A tryptophan, preceded in its loop by an arginine and a proline, was the most distinctive residue of the site studied here. The site, rich in arginines and including an exposed valine and methionine, belonged to a Pseudomonadota protein containing an NADH:ubiquinone oxidoreductase intermediate-associated protein 30 domain. The binder was a three-helix protein of 63 residues. None of the designs was made or assayed, so all structures and effects on binding are computational predictions.

Target sequence: MAANAVIDDLDRDPPTASTGSDWQLLTDRVMGGVSSGTLAREVIAGRPALRLCGDVSLENNGGFIQMALDLAPGGVSVDACVWTGIELDVFGEDQEYGVHLRTPDLTRPWQSYRHGFRTLPVWQSLRMPFAGFAPHRTDIPLDTRRLRRLGVVAIGRAFCADLALGGVRFFA

Starting binder sequence: DKKALEEILKLLRKAGDDGEEEYQRAKNNIKKQYEEAKAKGPKELEKVEKKLRKEAEQFVNML

Co-folded model of the target and the binder:
């Protein structure tokens, strides 16, 4: 079914997103990594937000923390082909993060479709067209008719992550 | 107990196989933590088994 634009405008009690799925904190711990993090609802610079904080460590072949969301309840895919991409409302330090998308074409947790973004210590609305998402460890192109899962990810280097998400949606 | 470890490893198999480095790292990490907890005694082993099951479920849920 065609996806509505709103993925989460923080109108429900945490951890539930506007679409009815729950945000999850995920880390590299099952891989033996030692990254740590928290995901909490807070007011940041006057706005309700989901705050992802933690220490990303490359020790033990680790290197990520993320907040992840099924785009529909039950993990079913949504059809976003009428939309151009993902728009995020974010606040943070001058740091680089990513949005990862998943579809049923992926068969392994380490595969994804990825787009980077940079935070600033002001609220921003950032637009990431689907065409800018690069396949990671897959040759299968991103199929926007079958989007399953979205992650906002701190990955790939050791650093102190601190990112606030004020909303996420598809944009036209 | 050994049955619990086997159940956790079966769950992990939903998201990988022995020919893949990422799967092998997850599998070896789980086994290592299990053996370390086993050496410390049954109370610690029970606590670590619960932790490892949650981690394996999170790994699979990324699919």
């Amino acid at each position: 079914m065609a996806a509505n634009a709103v993925i989460d405008d923080l109108d429900r009690d945490p951890p539930t997103a506007s679409t009815g799925s729950d945000w999850q904190l995920l880390t590299d711990r099952v891989m033996g990594g030692v990254s740590s993090g928290t995901l909490a609802r807070e007011v940041i610079a006057g706005r309700p937000a989901l705050r992802l904080c933690g220490d990303v460590s490359l020790e033990n072949n680790g290197g990520f923390i993320q907040m992840a969301l099924d785009l529909a309840p039950g993990g079913v895919s949504v059809d976003a082909c009428v939309w151009t991409g993902i728009e995020l409302d974010v606040f943070g330090e001058d740091q680089e993060y990513g949005v990862h998308l998943r579809t049923p074409d992926l068969t392994r947790p380490w595969q994804s479709y990825r787009h980077g973004f940079r935070t600033l210590p002001v609220w921003q609305s950032l637009r990431m067209p689907f065409a800018g998402f690069a396949p990671h460890r897959t040759d299968i192109p991103l199929d926007t008719r079958r989007l399953r899962r979205l992650g906002v990810v701190a990955i790939g280097r050791a650093f102190c992550a601190d990112l606030a998400l004020g909303g996420v949606r598809f944009f036209a | 107990d050994k049955k619990a470890l086997e159940e956790i490893l079966k769950l992990l198999r939903k998201a990988g196989d022995d020919g893949e480095e990422e799967y092998q790292r997850a599998k070896n990490n789980i086994k290592k933590q299990y053996e370390e907890a086993k050496a410390k005694g049954p109370k610690e082993l029970e606590k670590v088994e619960k932790k490892l099951r949650k981690e394996a479920e999170q790994f699979v849920n990324m699919l």

In the starting model, binder Phe59 lay against target Val30, Met31, Pro109 and Trp110. Binder Asp17 and Glu20 formed salt bridges with target Arg108, and binder Glu22 with target Arg137, while the binder's C-terminal backbone hydrogen-bonded to target Arg102 and Arg148. Each variant was built from the best design so far and compared with it.

The first variant, Q58Y, was predicted to bind more weakly. Binder Gln58, in the third helix, had rested against target Leu26. A tyrosine ring might suit a leucine neighbour, but the variant could not be placed reliably on the target, so the cause remained uncertain. Glutamine was retained.

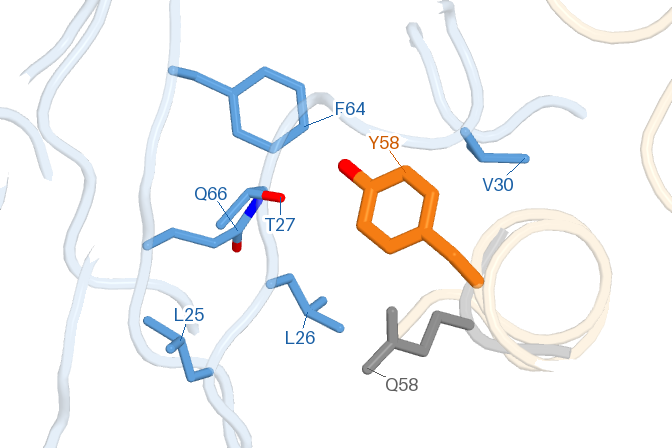
Q58Y, laid onto the earlier design's pose near target Leu26, Val30 and Phe64, with the old side chain in gray, the new one in orange and target residues in blue. In every panel, a dashed line is a polar contact in that particular model; the description keeps to bonds found in a majority of the models.

With R25F/L63I, the modelled interaction got stronger, and both mutations were carried forward. In the second helix, binder Phe25 met target Asn61 as the arginine had, while removing a positive charge from a binder facing a basic site. The terminal Ile63 kept the leucine's contacts with target Thr107, Arg108, Pro109 and Arg148, and added a backbone hydrogen bond to target Arg102. Either mutation could have been responsible.

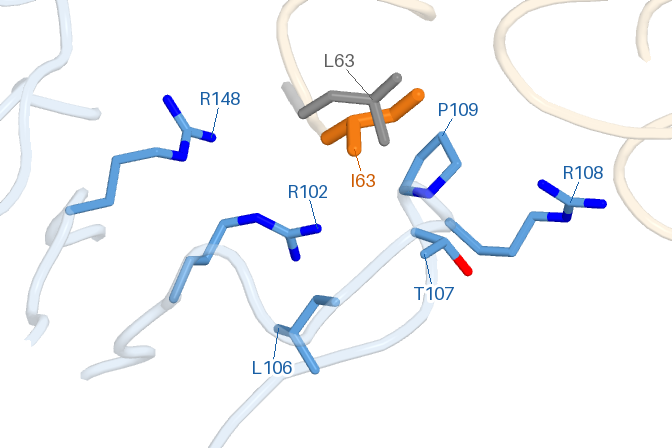
L63I beside target Arg102, Thr107, Arg108, Pro109 and Arg148.

E20R produced a large predicted loss and was discarded. From the loop between the first two helices, binder Glu20 had lain against target Trp110 and paired with target Arg108. The variant had no dependable binding pose, plausibly because reversing the charge turned that attraction into repulsion.

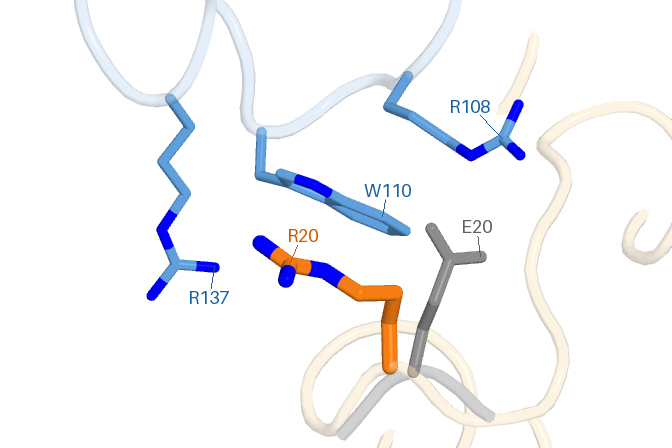
E20R with target Arg108, Trp110 and Arg137.

Predicted binding was reduced by D18E/K27E/I63L, which was set aside. Binder positions 18 and 27 made no lasting contact with the target before or after, and Leu63 reproduced the contacts of Ile63. Binder Asn29 did lose its hydrogen bond to the backbone of target Arg29, which may have mattered, but this could not be traced to one mutation.

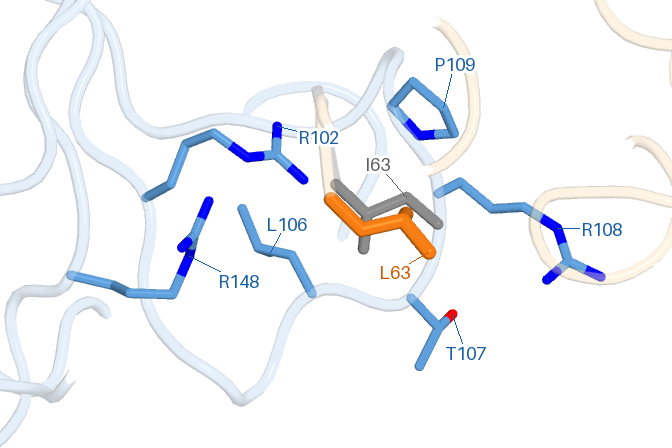
I63L among target Arg102, Thr107, Arg108, Pro109 and Arg148.

The variant E22D/E55D/M62E gave a predicted loss and was not kept. Binder Asp22 still touched target Met31 and Trp110 but lacked the salt bridge to target Arg137, probably for want of reach. Binder Asp55 stayed against target Val30. Binder Glu62 gained a salt bridge to target Arg149 and a backbone hydrogen bond to target Arg148, but gave up the methionine's contact with target Phe64. Elsewhere, binder Tyr23 reached target Trp110, and binder Ile63 lost its bond to target Arg102. The new contacts apparently did not offset the losses.

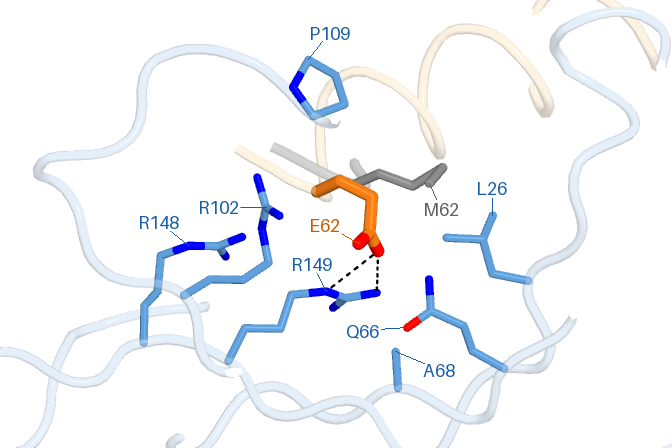
M62E near target Leu26, Arg102, Pro109, Arg148 and Arg149.

E20D/F25W/K51E was predicted to bind more tightly and became the best design so far. Binder Asp20 preserved the glutamate's contacts with target Arg108 and Trp110, so a shorter acid could still form this salt bridge. The larger ring of binder Trp25 reached target Met31 as well as Asn61. Binder Glu51 made no persistent contact, although its charge may have suited the basic surface. The predicted gain came despite the loss of contacts between binder Met62 and target Phe64, and between binder Ile63 and target Arg102.

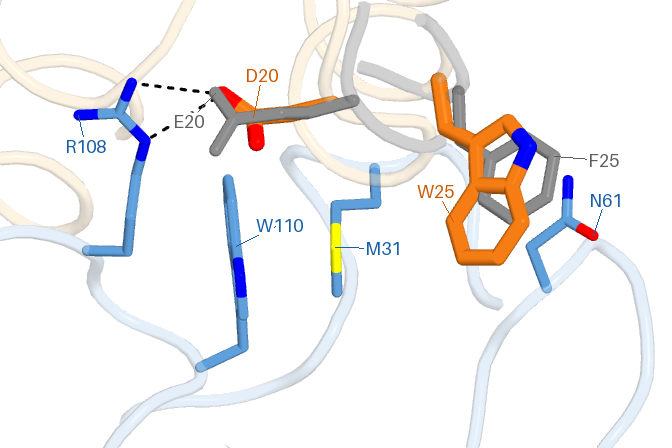
E20D and F25W with target Met31, Asn61, Arg108 and Trp110.

Q33E/K47R left predicted binding essentially unchanged, and neither mutation was adopted. Binder Gln33 had only grazed target Arg29, and the glutamate formed no stable pair with it despite its complementary charge. Binder position 47 stayed out of the interface with either basic residue.

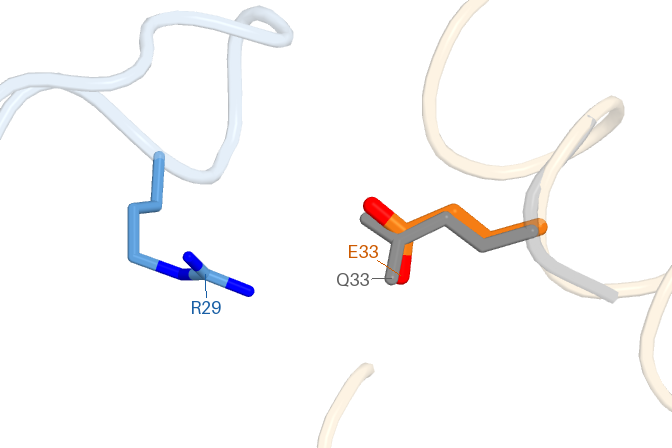
Q33E near target Arg29.

Predicted binding was improved by I30V/Q33E/E55L, and all three mutations were kept. Binder Leu55 replaced a carboxylate beside target Val30 with a better-matched nonpolar group and also lay against target Arg29. That arginine now formed salt bridges with binder Glu33 and Glu51, and binder Asn29 came to rest against target Val30. Binder Val30, like the isoleucine, only brushed target Val30. Since Q33E had formed no bridge in the preceding variant, its pairing seemed to depend on the accompanying mutations, perhaps on the leucine helping to position the arginine.

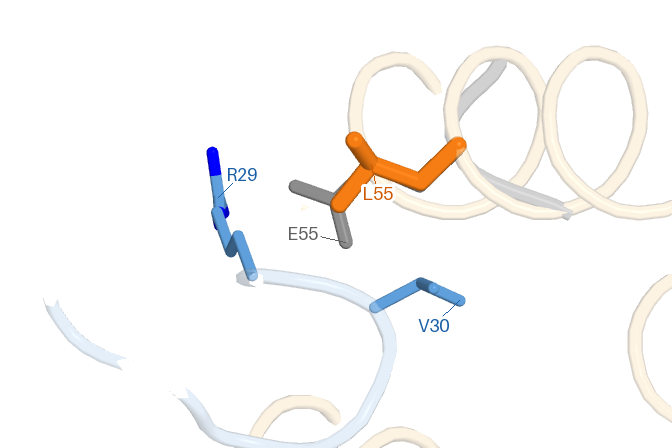
E55L beside target Arg29 and Val30.

The single mutation A56V brought a predicted gain and was carried forward. Alanine and valine at this third-helix position both made only marginal contact with target Val30, and binder Gln58 lost its contact with target Leu26. The contacts therefore did not explain the result, though the larger side chain may have filled space within the binder.

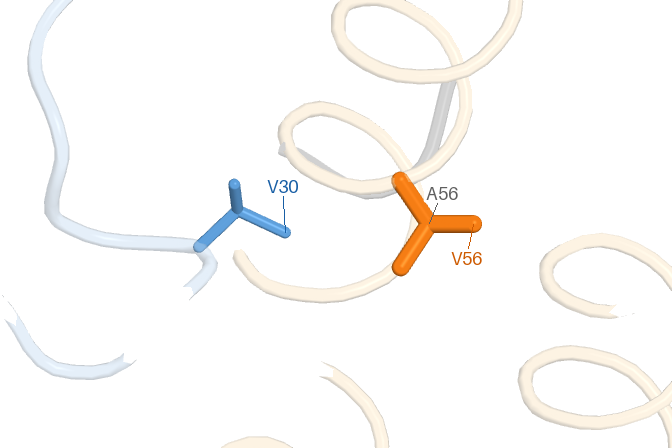
A56V near target Val30.

For A15R/A26G the modelled interaction got much weaker, and both alanines were retained. Binder Ala15, in the first helix, had touched target Pro109, and binder Ala26 had fitted against target Val30 and Met31. No reliable pose emerged for the variant. Arginine would bring bulk and positive charge close to target Arg108, while glycine would remove a contacting methyl group and could loosen the second helix.

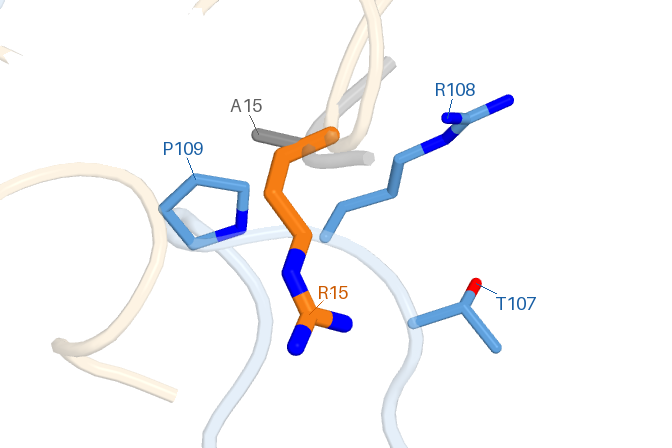
A15R by target Thr107, Arg108 and Pro109.

With D1G/W25F the design was predicted to bind more tightly, and it became the best design so far. The binder's first residue had no sustained contact in either form, and binder Phe25 touched target Met31 and Asn61 just as the tryptophan had. The smaller ring was thus enough to span both residues in this background, but the contacts did not reveal the source of the gain.

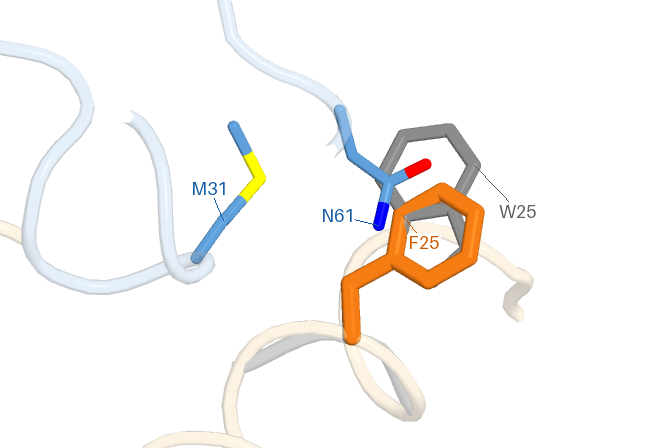
W25F against target Met31 and Asn61.

A large predicted loss followed E22F/I63W, which was rejected. Binder Phe22 lay against target Met31, Trp110 and Arg137 but could not form the glutamate's salt bridge. Binder Trp63 kept the isoleucine's contacts and extended to target Leu106. Binder Gln58 regained target Leu26, while binder Met62 lost a backbone hydrogen bond it had been making to target Arg148. The added aromatic surface seemed a poor exchange for these polar interactions.

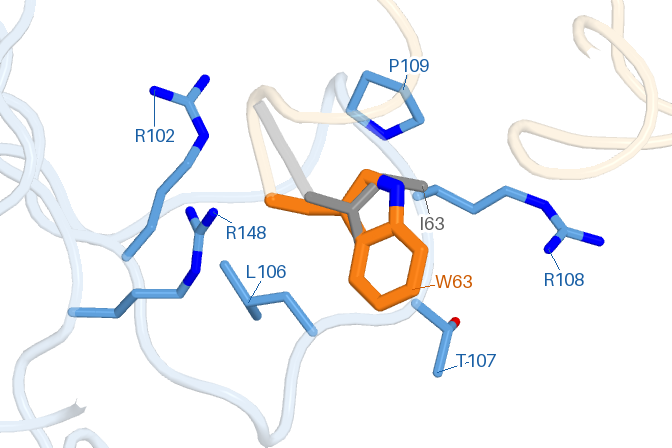
I63W with target Leu106, Thr107, Arg108, Pro109 and Arg148.

G16R/M62L sharply reduced predicted binding and was dropped. Binder Gly16, in the first loop, had made glancing contact with target Arg108. Binder Met62 had lain against target Leu26 and Pro109, with its backbone bonded to target Arg102 and Arg148. The variant's pose was too uncertain to interpret; charge repulsion, loss of the glycine's flexibility or a poor fit of the branched leucine could each have contributed.

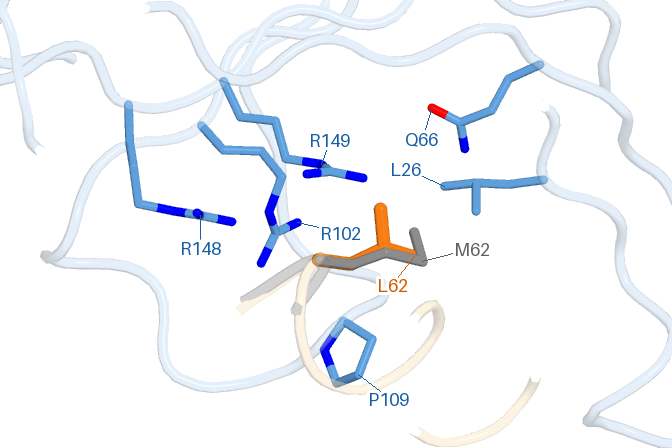
M62L near target Leu26, Arg102, Pro109 and Arg148.

Predicted binding was about the same with M62D, so methionine stayed. Binder Asp62 lost the contact with target Pro109 and the backbone bond to target Arg148, while keeping target Leu26 and the backbone bond to target Arg102. It gained a hydrogen bond to target Gln66 and salt bridges to target Arg102 and Arg149. At this boundary between nonpolar and basic surfaces, the two kinds of interaction appeared to balance.

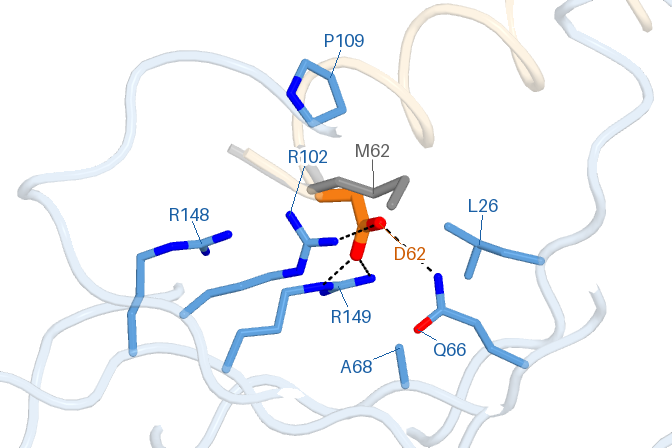
M62D among target Leu26, Gln66, Arg102 and Arg149.

The combination D20F/F59L/I63Q was predicted to bind far more weakly and was not adopted. Binder Phe20 still touched target Arg108 but lost the salt bridge and the contact with target Trp110. Binder Leu59, smaller than phenylalanine, kept target Val30, Pro109 and Trp110 but no longer reached Met31. Binder Gln63 remained against target residues 107 to 109 without the backbone bond to target Arg148. All three positions lost something, and their shares could not be separated.

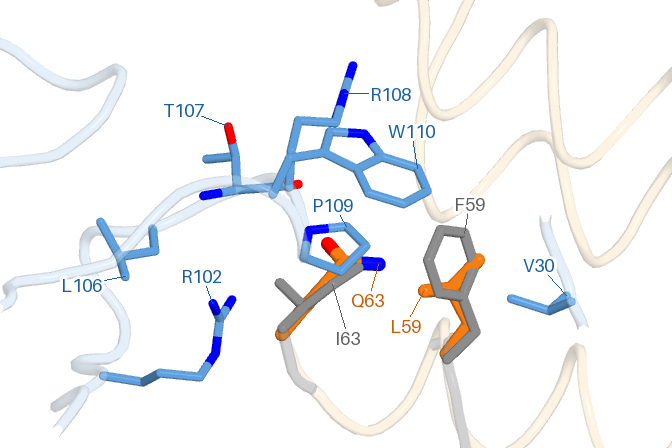
I63Q and F59L with target Val30, Thr107, Arg108, Pro109 and Trp110.

The modelled interaction got weaker with F25Y/E33D/E51D, and the earlier residues were kept. Binder Tyr25 made the same contacts as phenylalanine, and binder Gln58 again touched target Leu26. However, binder Asp33 and Asp51 both lost their salt bridges to target Arg29. The likeliest explanation was that aspartate, one methylene shorter than glutamate, could not reach it from either helix.

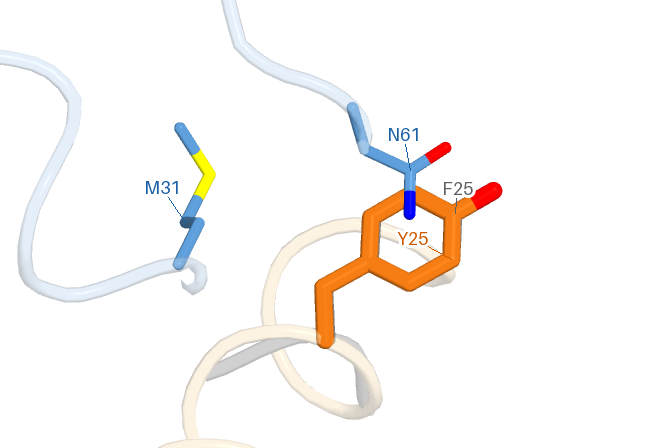
F25Y beside target Met31 and Asn61.

F25L/M62W resulted in a predicted loss and was discarded. Binder Leu25 retained target Asn61 but fell short of Met31. Binder Trp62 added a contact with target Phe64 to those with Leu26 and Pro109, but lost the backbone bond to target Arg148. Binder Gln58 regained target Leu26. Either the smaller side chain at 25 or the bulkier one at 62 could have been at fault.

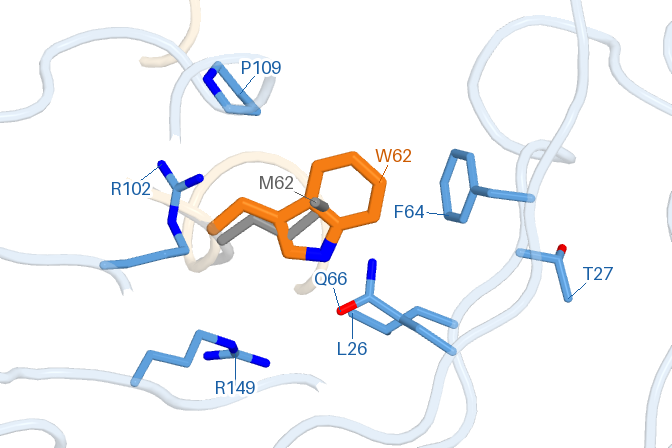
M62W with target Leu26, Phe64, Arg102 and Pro109.

With E22L, predicted binding was greatly reduced, and glutamate was retained. Binder Leu22 preserved the contacts with target Met31 and Trp110, and only the salt bridge to target Arg137 disappeared. This single mutation suggested that the charge pair was important, consistent with the predicted losses of the variants carrying Asp22 and Phe22, which also lacked it.

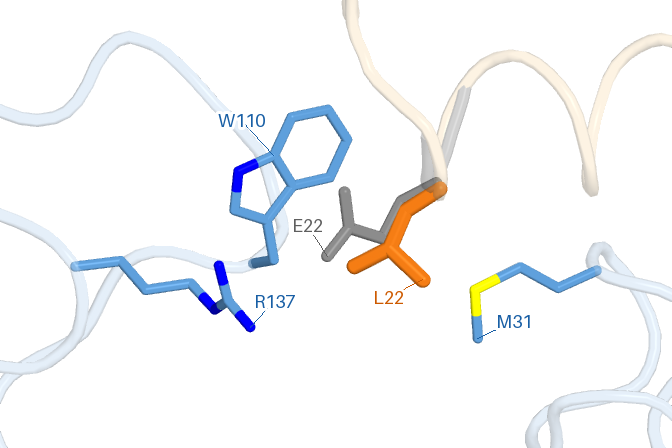
E22L with target Met31, Trp110 and Arg137.

The best design overall carried D1G/E20D/R25F/I30V/Q33E/K51E/E55L/A56V/L63I. It was predicted to bind far more tightly than the starting design, and its interface was modelled with confidence.

Final binder sequence: GKKALEEILKLLRKAGDDGDEEYQFAKNNVKKEYEEAKAKGPKELEKVEKELRKLVEQFVNMI

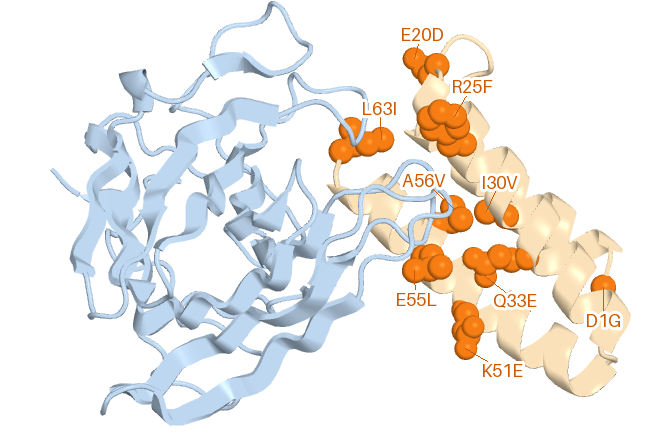
The final complex, with the target in pale blue, the binder in pale orange and the side chains that differ from the start as orange spheres.

The predictions favored a binder with a nonpolar centre bordered by acids matched to the target's arginines. At the centre, binder Phe59 covered target Val30, Met31, Pro109 and Trp110, supported by an aromatic ring at binder position 25, leucine at 55 and small alanines at 15 and 26. Binder Asn29 hydrogen-bonded to the backbone of target Arg29 and Val30. Valine was preferred to alanine at binder position 56, for reasons that remained unclear.

Around this centre, the models favored binder Glu22 for target Arg137, Asp17 and either acid at position 20 for target Arg108, and glutamates at 33 and 51 for target Arg29. At the binder's C-terminus, they accepted methionine or aspartate at 62 and favored designs with isoleucine at 63, with the backbone free to bond to target Arg102 and Arg148. They argued against positive charge near target Arg108, tyrosine at binder position 58, and shortening the glutamates or trading salt-bridging acids for hydrophobic residues. The evidence was most direct at binder positions 20, 22, 56, 58 and 62, where mutations were examined singly.